Side-chain changes in a nanobody against a Paenibacillus monooxygenase

The target is an antibiotic biosynthesis monooxygenase from Paenibacillus.

Target sequence: MFVKVYHYQIQPDRIEEYLDIQKKSAEIYASYIDFHSFCINSNQDKSKWIEISKYKDENEYRRSINLINDNTELKQLFKEFSSLLVNGETDLVEEEYTMKFNFNDMALN

Starting nanobody, numbered sequentially rather than by an antibody scheme: EVQLVESGGGLVQPGGSLRLSCAASGFFIHPVTAIGWVRRAPGKGEELVARIIKFLDSTYYADSVKGRFTISADISKNTAYLQMNSLRVEDTAVYYCARELGDFETREPSYIWGQGTLVTVSS

Backbone model:
Amino acid sequence: MFVKVYHYQIQPDRIEEYLDIQKKSAEIYASYIDFHSFCINSNQDKSKWIEISKYKDENEYRRSINLINDNTELKQLFKEFSSLLVNGETDLVEEEYTMKFNFNDMALN
Amino acid sequence: EVQLVESGGGLVQPGGSLRLSCAASGFFIHPVTAIGWVRRAPGKGEELVARIIKFLDSTYYADSVKGRFTISADISKNTAYLQMNSLRVEDTAVYYCARELGDFETREPSYIWGQGTLVTVSS
Repeated sequence: MFVKVYHYQIQPDRIEEYLDIQKKSAEIYASYIDFHSFCINSNQDKSKWIEISKYKDENEYRRSINLINDNTELKQLFKEFSSLLVNGETDLVEEEYTMKFNFNDMALN
Repeated sequence: EVQLVESGGGLVQPGGSLRLSCAASGFFIHPVTAIGWVRRAPGKGEELVARIIKFLDSTYYADSVKGRFTISADISKNTAYLQMNSLRVEDTAVYYCARELGDFETREPSYIWGQGTLVTVSS
């Protein structure tokens, strides 16, 4: 299982705009691929968010990249998202992980 | 492992052109990924030459290269490019492909670097 992680800070007075963007983006992704995503907000700093997306494998993640690369609606939504970032449009940390073990599901598929 | 491998450097006369390539492995260049080129000339520090974030239509060019250099990324090939036109002697440097990393704690950018490719502009 391949896991994509994003860390970012959203301007606190624009959280409703952020949530609307995420809802629209998720609806578009769901039309192309089977993935699971959630966004979590820090209880210590309300501007801080972590977005986690799980893909079946690297091939499905690669497929998702190629599909979204040509999607003009997702591109526009990402520009809107970037305007909500506290520290400028490039203030997005992206990381890639491989899930090695899931303690709540002993079947690792 | 995460790697960036540059190619396309060489010896070229002033006014000539070169195209540098940066092949990524161990990660995939996403349309939101910040990737760019840094150069190091003899006796000089590092200079960010160009950077692209495809989904933002965000390109950066150093003033010294504006209008002459073009950065691009081909997502399907997991490769970034630097097209260098109208080359000058002062463009002589080792060119490094770099993926920009954020640090959530420090808010300072850092980079994953390739090994570099030498560009020599000489008559």

All structures and binding outcomes here are computational estimates, and none has been measured.

Round 1 changes the binder by F55->M and L56->F in CDR2 and R107->Y in CDR3, and predicted binding is reduced. Originally, F55 lies against target I68, N69, L74, K75 and F78, L56 meets target F78, K79 and E89, and R107 only grazes target N87. The variant cannot be placed reliably, so its contacts offer no explanation. The starting sequence remains the working design.

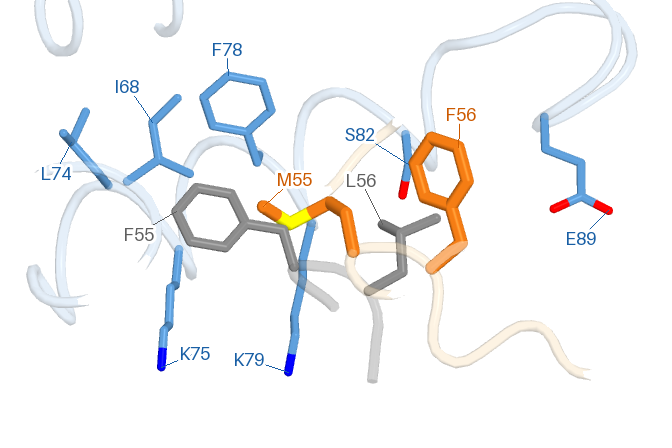
F55->M and L56->F near target I68, F78 and E89, with old side chains gray, new ones orange and target residues blue. The close-ups each come from a single predicted structure, whose polar contacts are dashed; a bond that most other predictions lack is treated as absent in the text.

Round 2 makes P31->W and V32->L in CDR1, a pair strongly disfavored by the calculation. P31 rests on target N69, and V32 fits among target Y6, F78 and L92. Both replacements are larger, and losing proline also frees the backbone. Crowding or a changed loop shape is plausible, though no dependable structure confirms either.

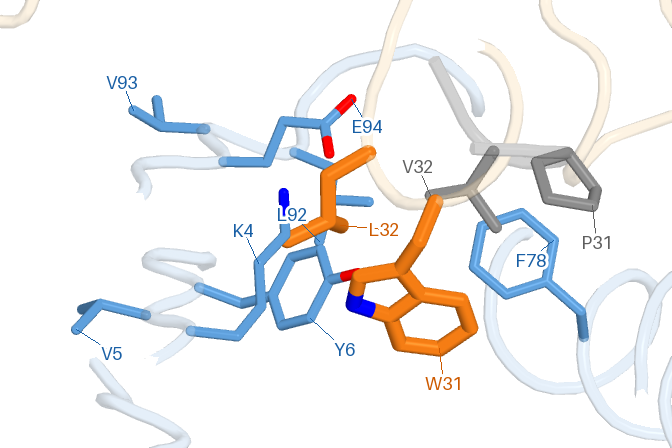
P31->W and V32->L overlaid on the earlier pose, near target Y6, F78 and L92.

Round 3 combines I53->R, F55->L and L56->F in CDR2, and predicted binding is improved. Where I53 simply touched target T90, R53 forms a salt bridge with target E89 and hydrogen bonds to the target backbone at E89 and L92. F56 keeps target F78 and E89, leaves K79, and reaches S82, L85 and L92, a largely nonpolar patch suited to a broad ring. The smaller L55 retains only target I68 and F78.

Elsewhere, binder H30 gains a hydrogen bond to target Y6, while binder D57 loses its salt bridge to target K75. L56->F was also part of round 1, so it does not guarantee a gain, and the credit belongs to the combination. All three changes enter the working design.

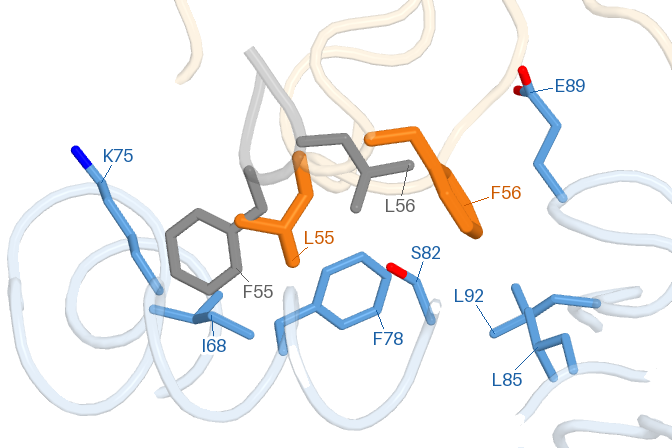
L56->F and F55->L beside target I68, F78, S82, L85 and L92.

Round 4 tries F28->R, F56->Y and G102->L, with a strongly negative predicted effect. In CDR1, F28 lies along target E58, Y61, R62 and I65 on a helix, where arginine would bring a like charge toward R62. Tyrosine adds a hydroxyl that the patch around binder position 56 may not accommodate, and leucine adds bulk where G102 in CDR3 skims target V93. Without a reliable pose, these remain possibilities.

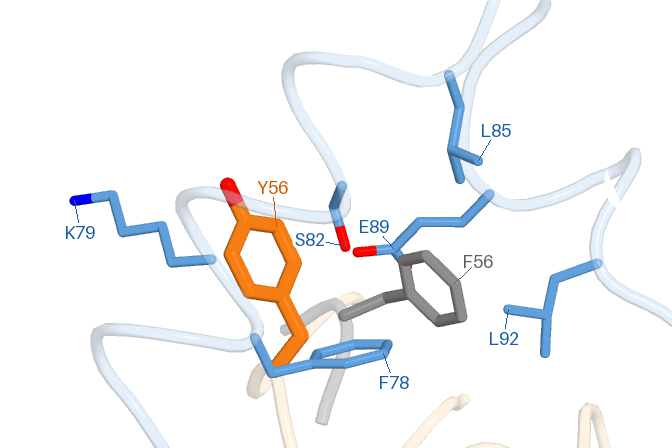
F56->Y among target F78, S82, L85 and L92.

In round 5, F28->Q, P31->L and R99->Y are predicted to be highly deleterious. The set removes the ring on the target helix, the proline against target I68 and N69, and the CDR3 charge that pairs with target E94 and E96. Tyrosine would relieve the repulsion between R99 and target K4, but it cannot form salt bridges. No clear binding arrangement emerges to separate these effects.

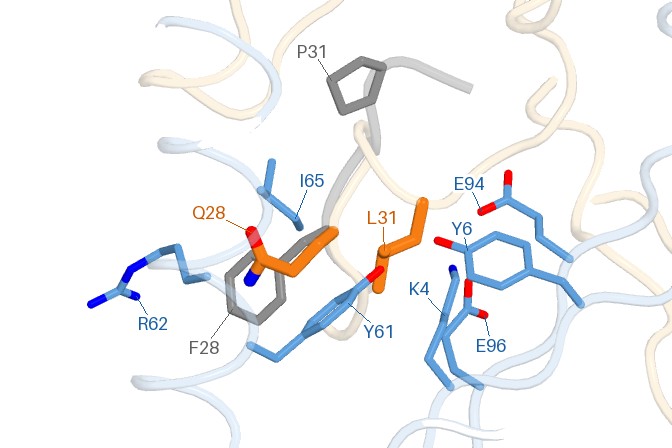
F28->Q and P31->L overlaid on the earlier pose, near target Y6, Y61, R62 and I65.

Round 6 introduces F28->L, R53->G and R107->S, and predicted binding is greatly reduced. In the working design, R107 hydrogen bonds to target Q9 and pairs with target D91, while R53 pairs with target E89. Glycine and serine have neither the reach nor the charge for this, and leucine offers the target helix less surface than F28. The variant's placement is uncertain, and any of these losses could contribute.

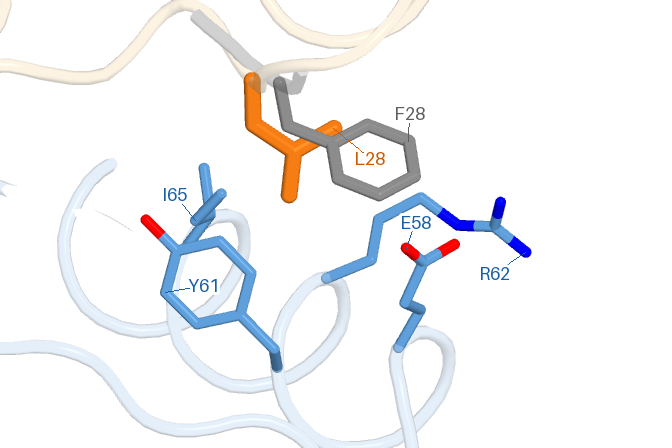
F28->L overlaid on the earlier pose, beside target E58, Y61, R62 and I65.

Round 7 brings L55->H, S58->R and R107->N, which the calculation strongly disfavors. Histidine is more polar than the leucine lying on target I68 and F78, and asparagine cannot keep the salt bridge to target D91. S58 in CDR2 hydrogen bonds to target E89, so arginine looks attractive by charge, but it may be too long for a site that serine already reaches. The model settles on no pose that could test this.

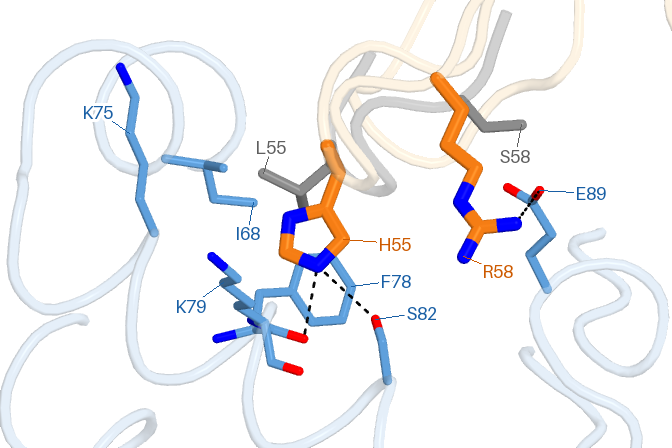
L55->H and S58->R near target I68, F78 and E89.

Round 8 tests H30->D, F56->L and F104->Y, and the predicted effect is sharply negative. H30 bonds to target Y6 and leans on Y61 and I65, whereas aspartate would put a negative charge in the neighborhood of target E94. Leucine gives up the ring at position 56, and tyrosine adds a hydroxyl where F104 in CDR3 covers target H7, Y8, Q9, K48 and V93. The new contacts cannot be modelled with confidence.

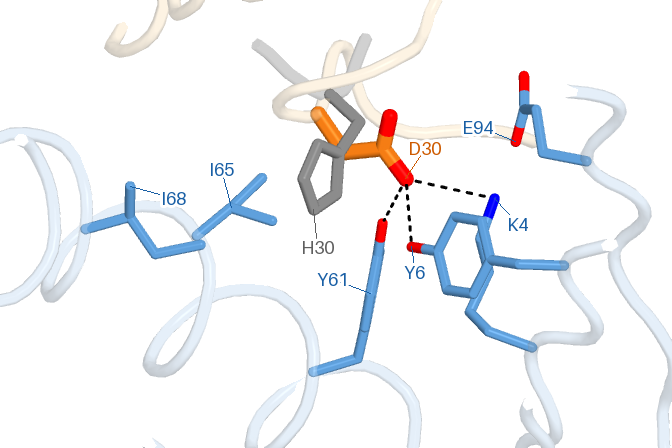
H30->D near target Y6, Y61, I65 and E94.

Round 9 pairs R53->Y with F56->M and is predicted to be very deleterious. Tyrosine cannot reproduce arginine's charge pairing with target E89. Methionine is still hydrophobic, but its flexible chain may fill the space by target F78, L85 and L92 less well than a flat ring. Both readings rest on the old contacts, since the variant has no trustworthy pose.

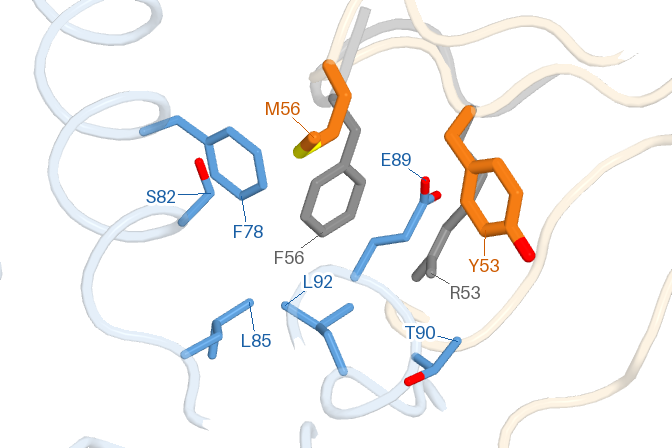
F56->M and R53->Y overlaid on the earlier pose, near target F78, L85, E89 and L92.

With R99->N and R107->K in round 10, predicted binding is much reduced. Asparagine removes the charge facing target E94 and E96. Lysine keeps the charge facing target D91 but lacks arginine's wide hydrogen-bonding head. The loss at position 99 looks chemically more severe, yet the changes come together and yield no reliable complex, so lysine cannot be assumed harmless.

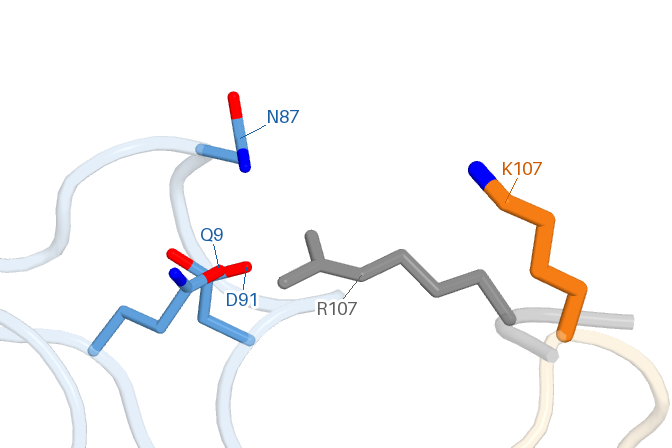
R107->K overlaid on the earlier pose, beside target Q9, N87 and D91.

Round 11 makes I29->V, H30->N and G102->T, and the calculation disfavors them. Binder position 29 hardly meets target I65 in either form. N30 stays on target I65 but trades the hydrogen bond to Y6 for bonds to Y61 and E94, while T102 settles against target V93. These contacts do not readily explain the decline, although new hydrogen bonds need not repay the cost of stripping water from polar groups.

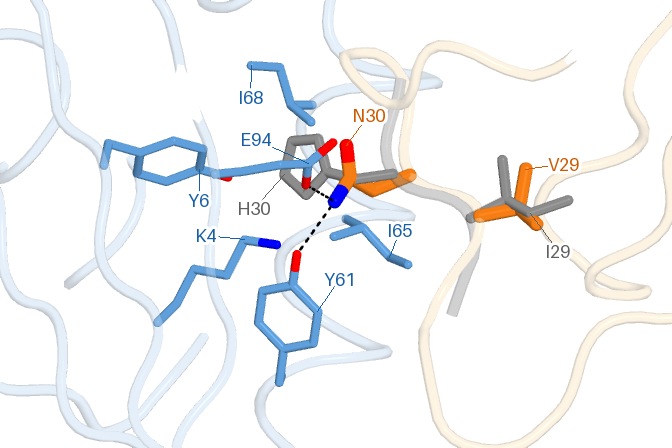
H30->N and I29->V near target Y6, Y61, I65 and E94.

Round 12 applies R53->K, F56->Q and S58->K, with a large negative predicted effect. Both lysines could in principle pair with target E89, but they may not reproduce the backbone bonds made by R53 or the short-range bond made by S58. Glutamine puts a polar amide beside target F78, L85 and L92. No convincing pose results, and the working design is still that of round 3.

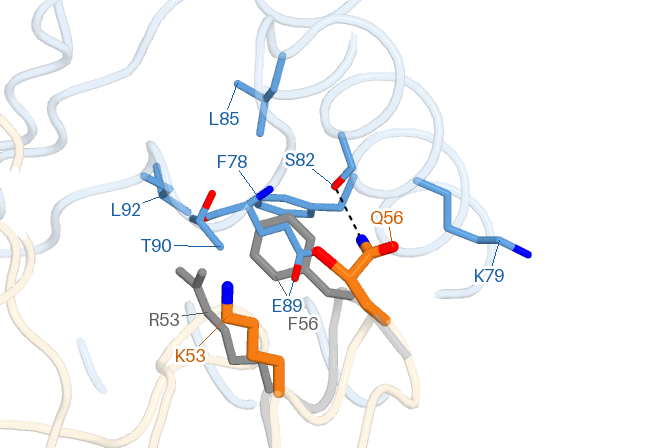
F56->Q and R53->K beside target F78, L85, E89 and L92.

Round 13 tries H30->S and G102->R, which are predicted to be beneficial. S30 keeps target I65 but gives up Y6 and Y61, and R102 only brushes target T90 and V93. Packing around target I65 shifts, with binder P31 and framework residue I75 gaining contact as F28 loses it. The contacts give no clear reason for the improvement. Both changes are carried forward.

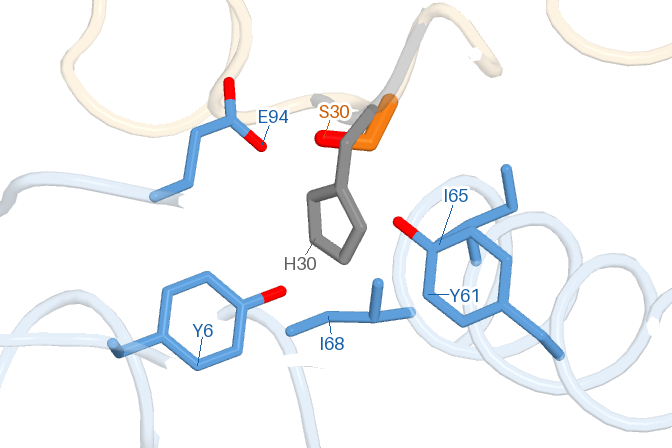
H30->S near target Y6, Y61 and I65.

In round 14, R53->H and R99->M are strongly disfavored by the calculation. H53 still touches target E89, but the salt bridge and backbone hydrogen bonds are gone, and M99 makes no lasting contact. CDR1 also shifts, as binder S30 and P31 leave target I65 and binder S30 and V32 engage target E94. The likely cost is the loss of positive partners for the target's acidic residues, though neither arginine is tested alone.

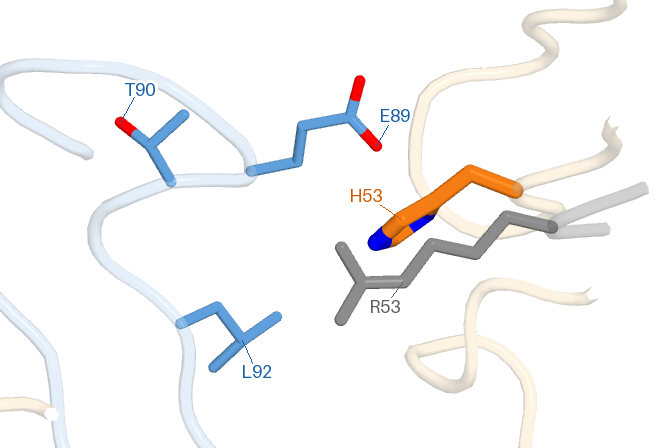
R53->H beside target E89, T90 and L92.

Round 15 combines S30->H, L55->I and F104->I, and the predicted effect is positive. H30 recovers the hydrogen bond to target Y6 and the packing on Y61, now with R102 present. I55 holds target I68 and F78 but lets go of K75, while I104 keeps target H7 and exchanges V93 for E95.

Binder V32 also moves from target F78 and L92 to Y6 and E94, and R107 gains a hydrogen bond to the backbone of target T90. Histidine's return hints that serine was not the useful part of round 13, but no variant isolates this. The working design takes all three changes.

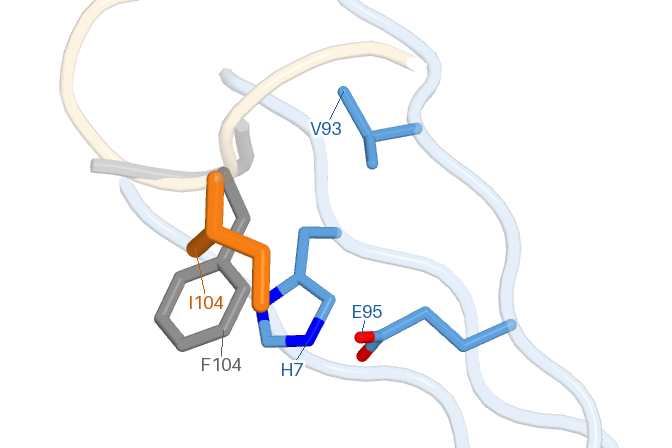
F104->I beside target H7, V93 and E95.

Round 16 makes I55->L and I104->V, and predicted binding is essentially unchanged. L55 covers target I68 and F78 just as isoleucine does, and the shorter V104 keeps target H7 without reaching E95. Binder V32 returns to target F78 and L92. Both changed positions seem to tolerate similar aliphatic side chains, and the working design keeps its isoleucines.

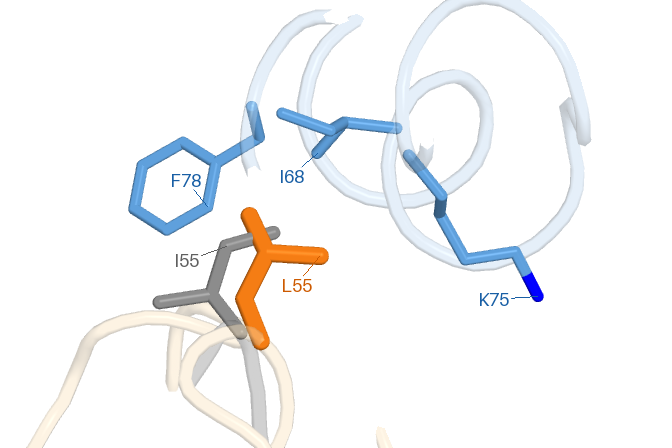
I55->L near target I68, K75 and F78.

Round 18's predecessor in chemistry is set aside here in favor of order: round 17 introduces F56->S, R99->N and R102->W, which are predicted to be severely deleterious. Serine is too small to cover the patch under F56, and asparagine again removes the charge facing target E94 and E96. R102 by now lies against target T90 and V93, where a rigid indole may fit poorly. The variant has no dependable placement, so the blame cannot be divided.

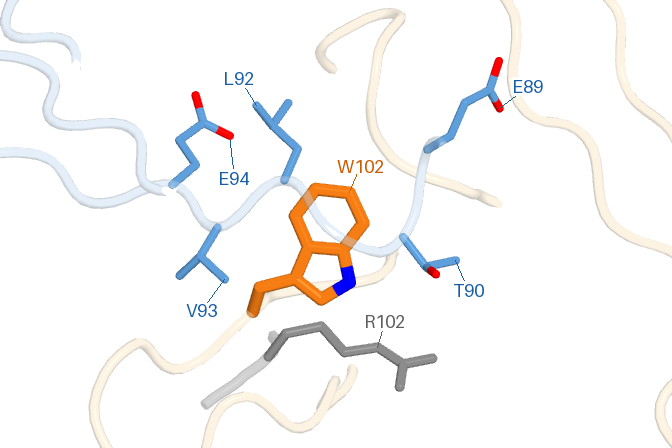
R102->W near target T90, V93 and E94.

Round 18 tests V32->I, R51->Q and I104->L, and predicted binding is greatly reduced. I32 keeps target Y6 and E94 and adds F78 and L92, while L104 keeps target H7 and swaps E95 for V93. In CDR2, however, Q51 loses the salt bridge that R51 made with target E89, R53 loses its bond to the backbone of target L92, and F56 leaves target L85. A loosened CDR2 may outweigh the extra packing, whether through the lost charge or through crowding by I32.

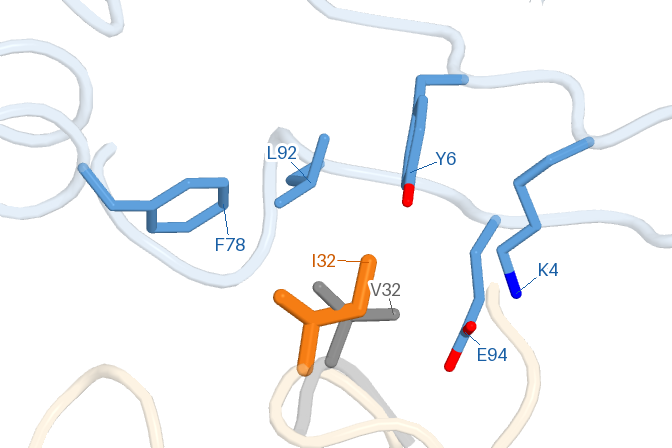
V32->I among target Y6, F78, L92 and E94.

The best design overall is the working design from round 15. It differs from the start by I53->R, F55->I, L56->F, G102->R and F104->I, and its predicted binding is greatly improved, with a confidently modelled interface.

Final sequence: EVQLVESGGGLVQPGGSLRLSCAASGFFIHPVTAIGWVRRAPGKGEELVARIRKIFDSTYYADSVKGRFTISADISKNTAYLQMNSLRVEDTAVYYCARELRDIETREPSYIWGQGTLVTVSS

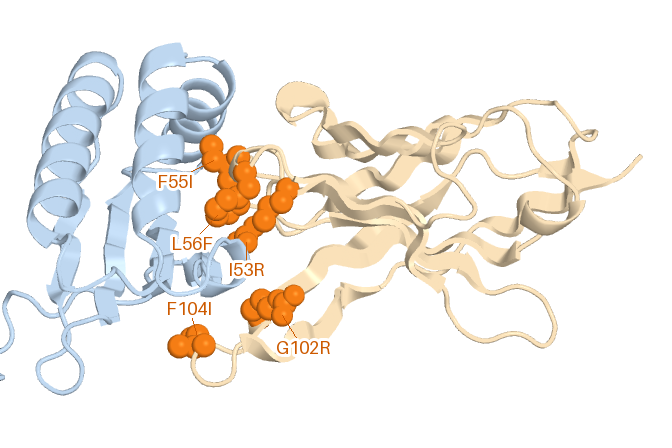
The final complex, with the target pale blue, the binder pale orange and side chains that differ from the start as orange spheres.

The predictions favor a binder that meets the target's acidic stretch with arginines: R51 and R53 at target E89, R107 at target D91, and R99 at target E94 and E96. R53 and R107 also bond to the target backbone, and a small S58 adds a hydrogen bond to E89. Beside this network, they favor phenylalanine at binder position 56 against target F78, L85 and L92, and isoleucine or leucine at 55 against target I68 and F78.

In CDR1, the favored arrangement has F28 and P31 on the target helix, with H30 and a compact V32 by target Y6, although serine at 30 also appears in a favored variant. In CDR3, arginine suits position 102, and isoleucine or valine serves at 104 against target H7. The predictions disfavor combinations that remove the salt-bridging arginines, replace F28 or F56, or enlarge positions 31, 32 or 58. Because every round changes several residues, these preferences are firmer as a pattern than for any single position.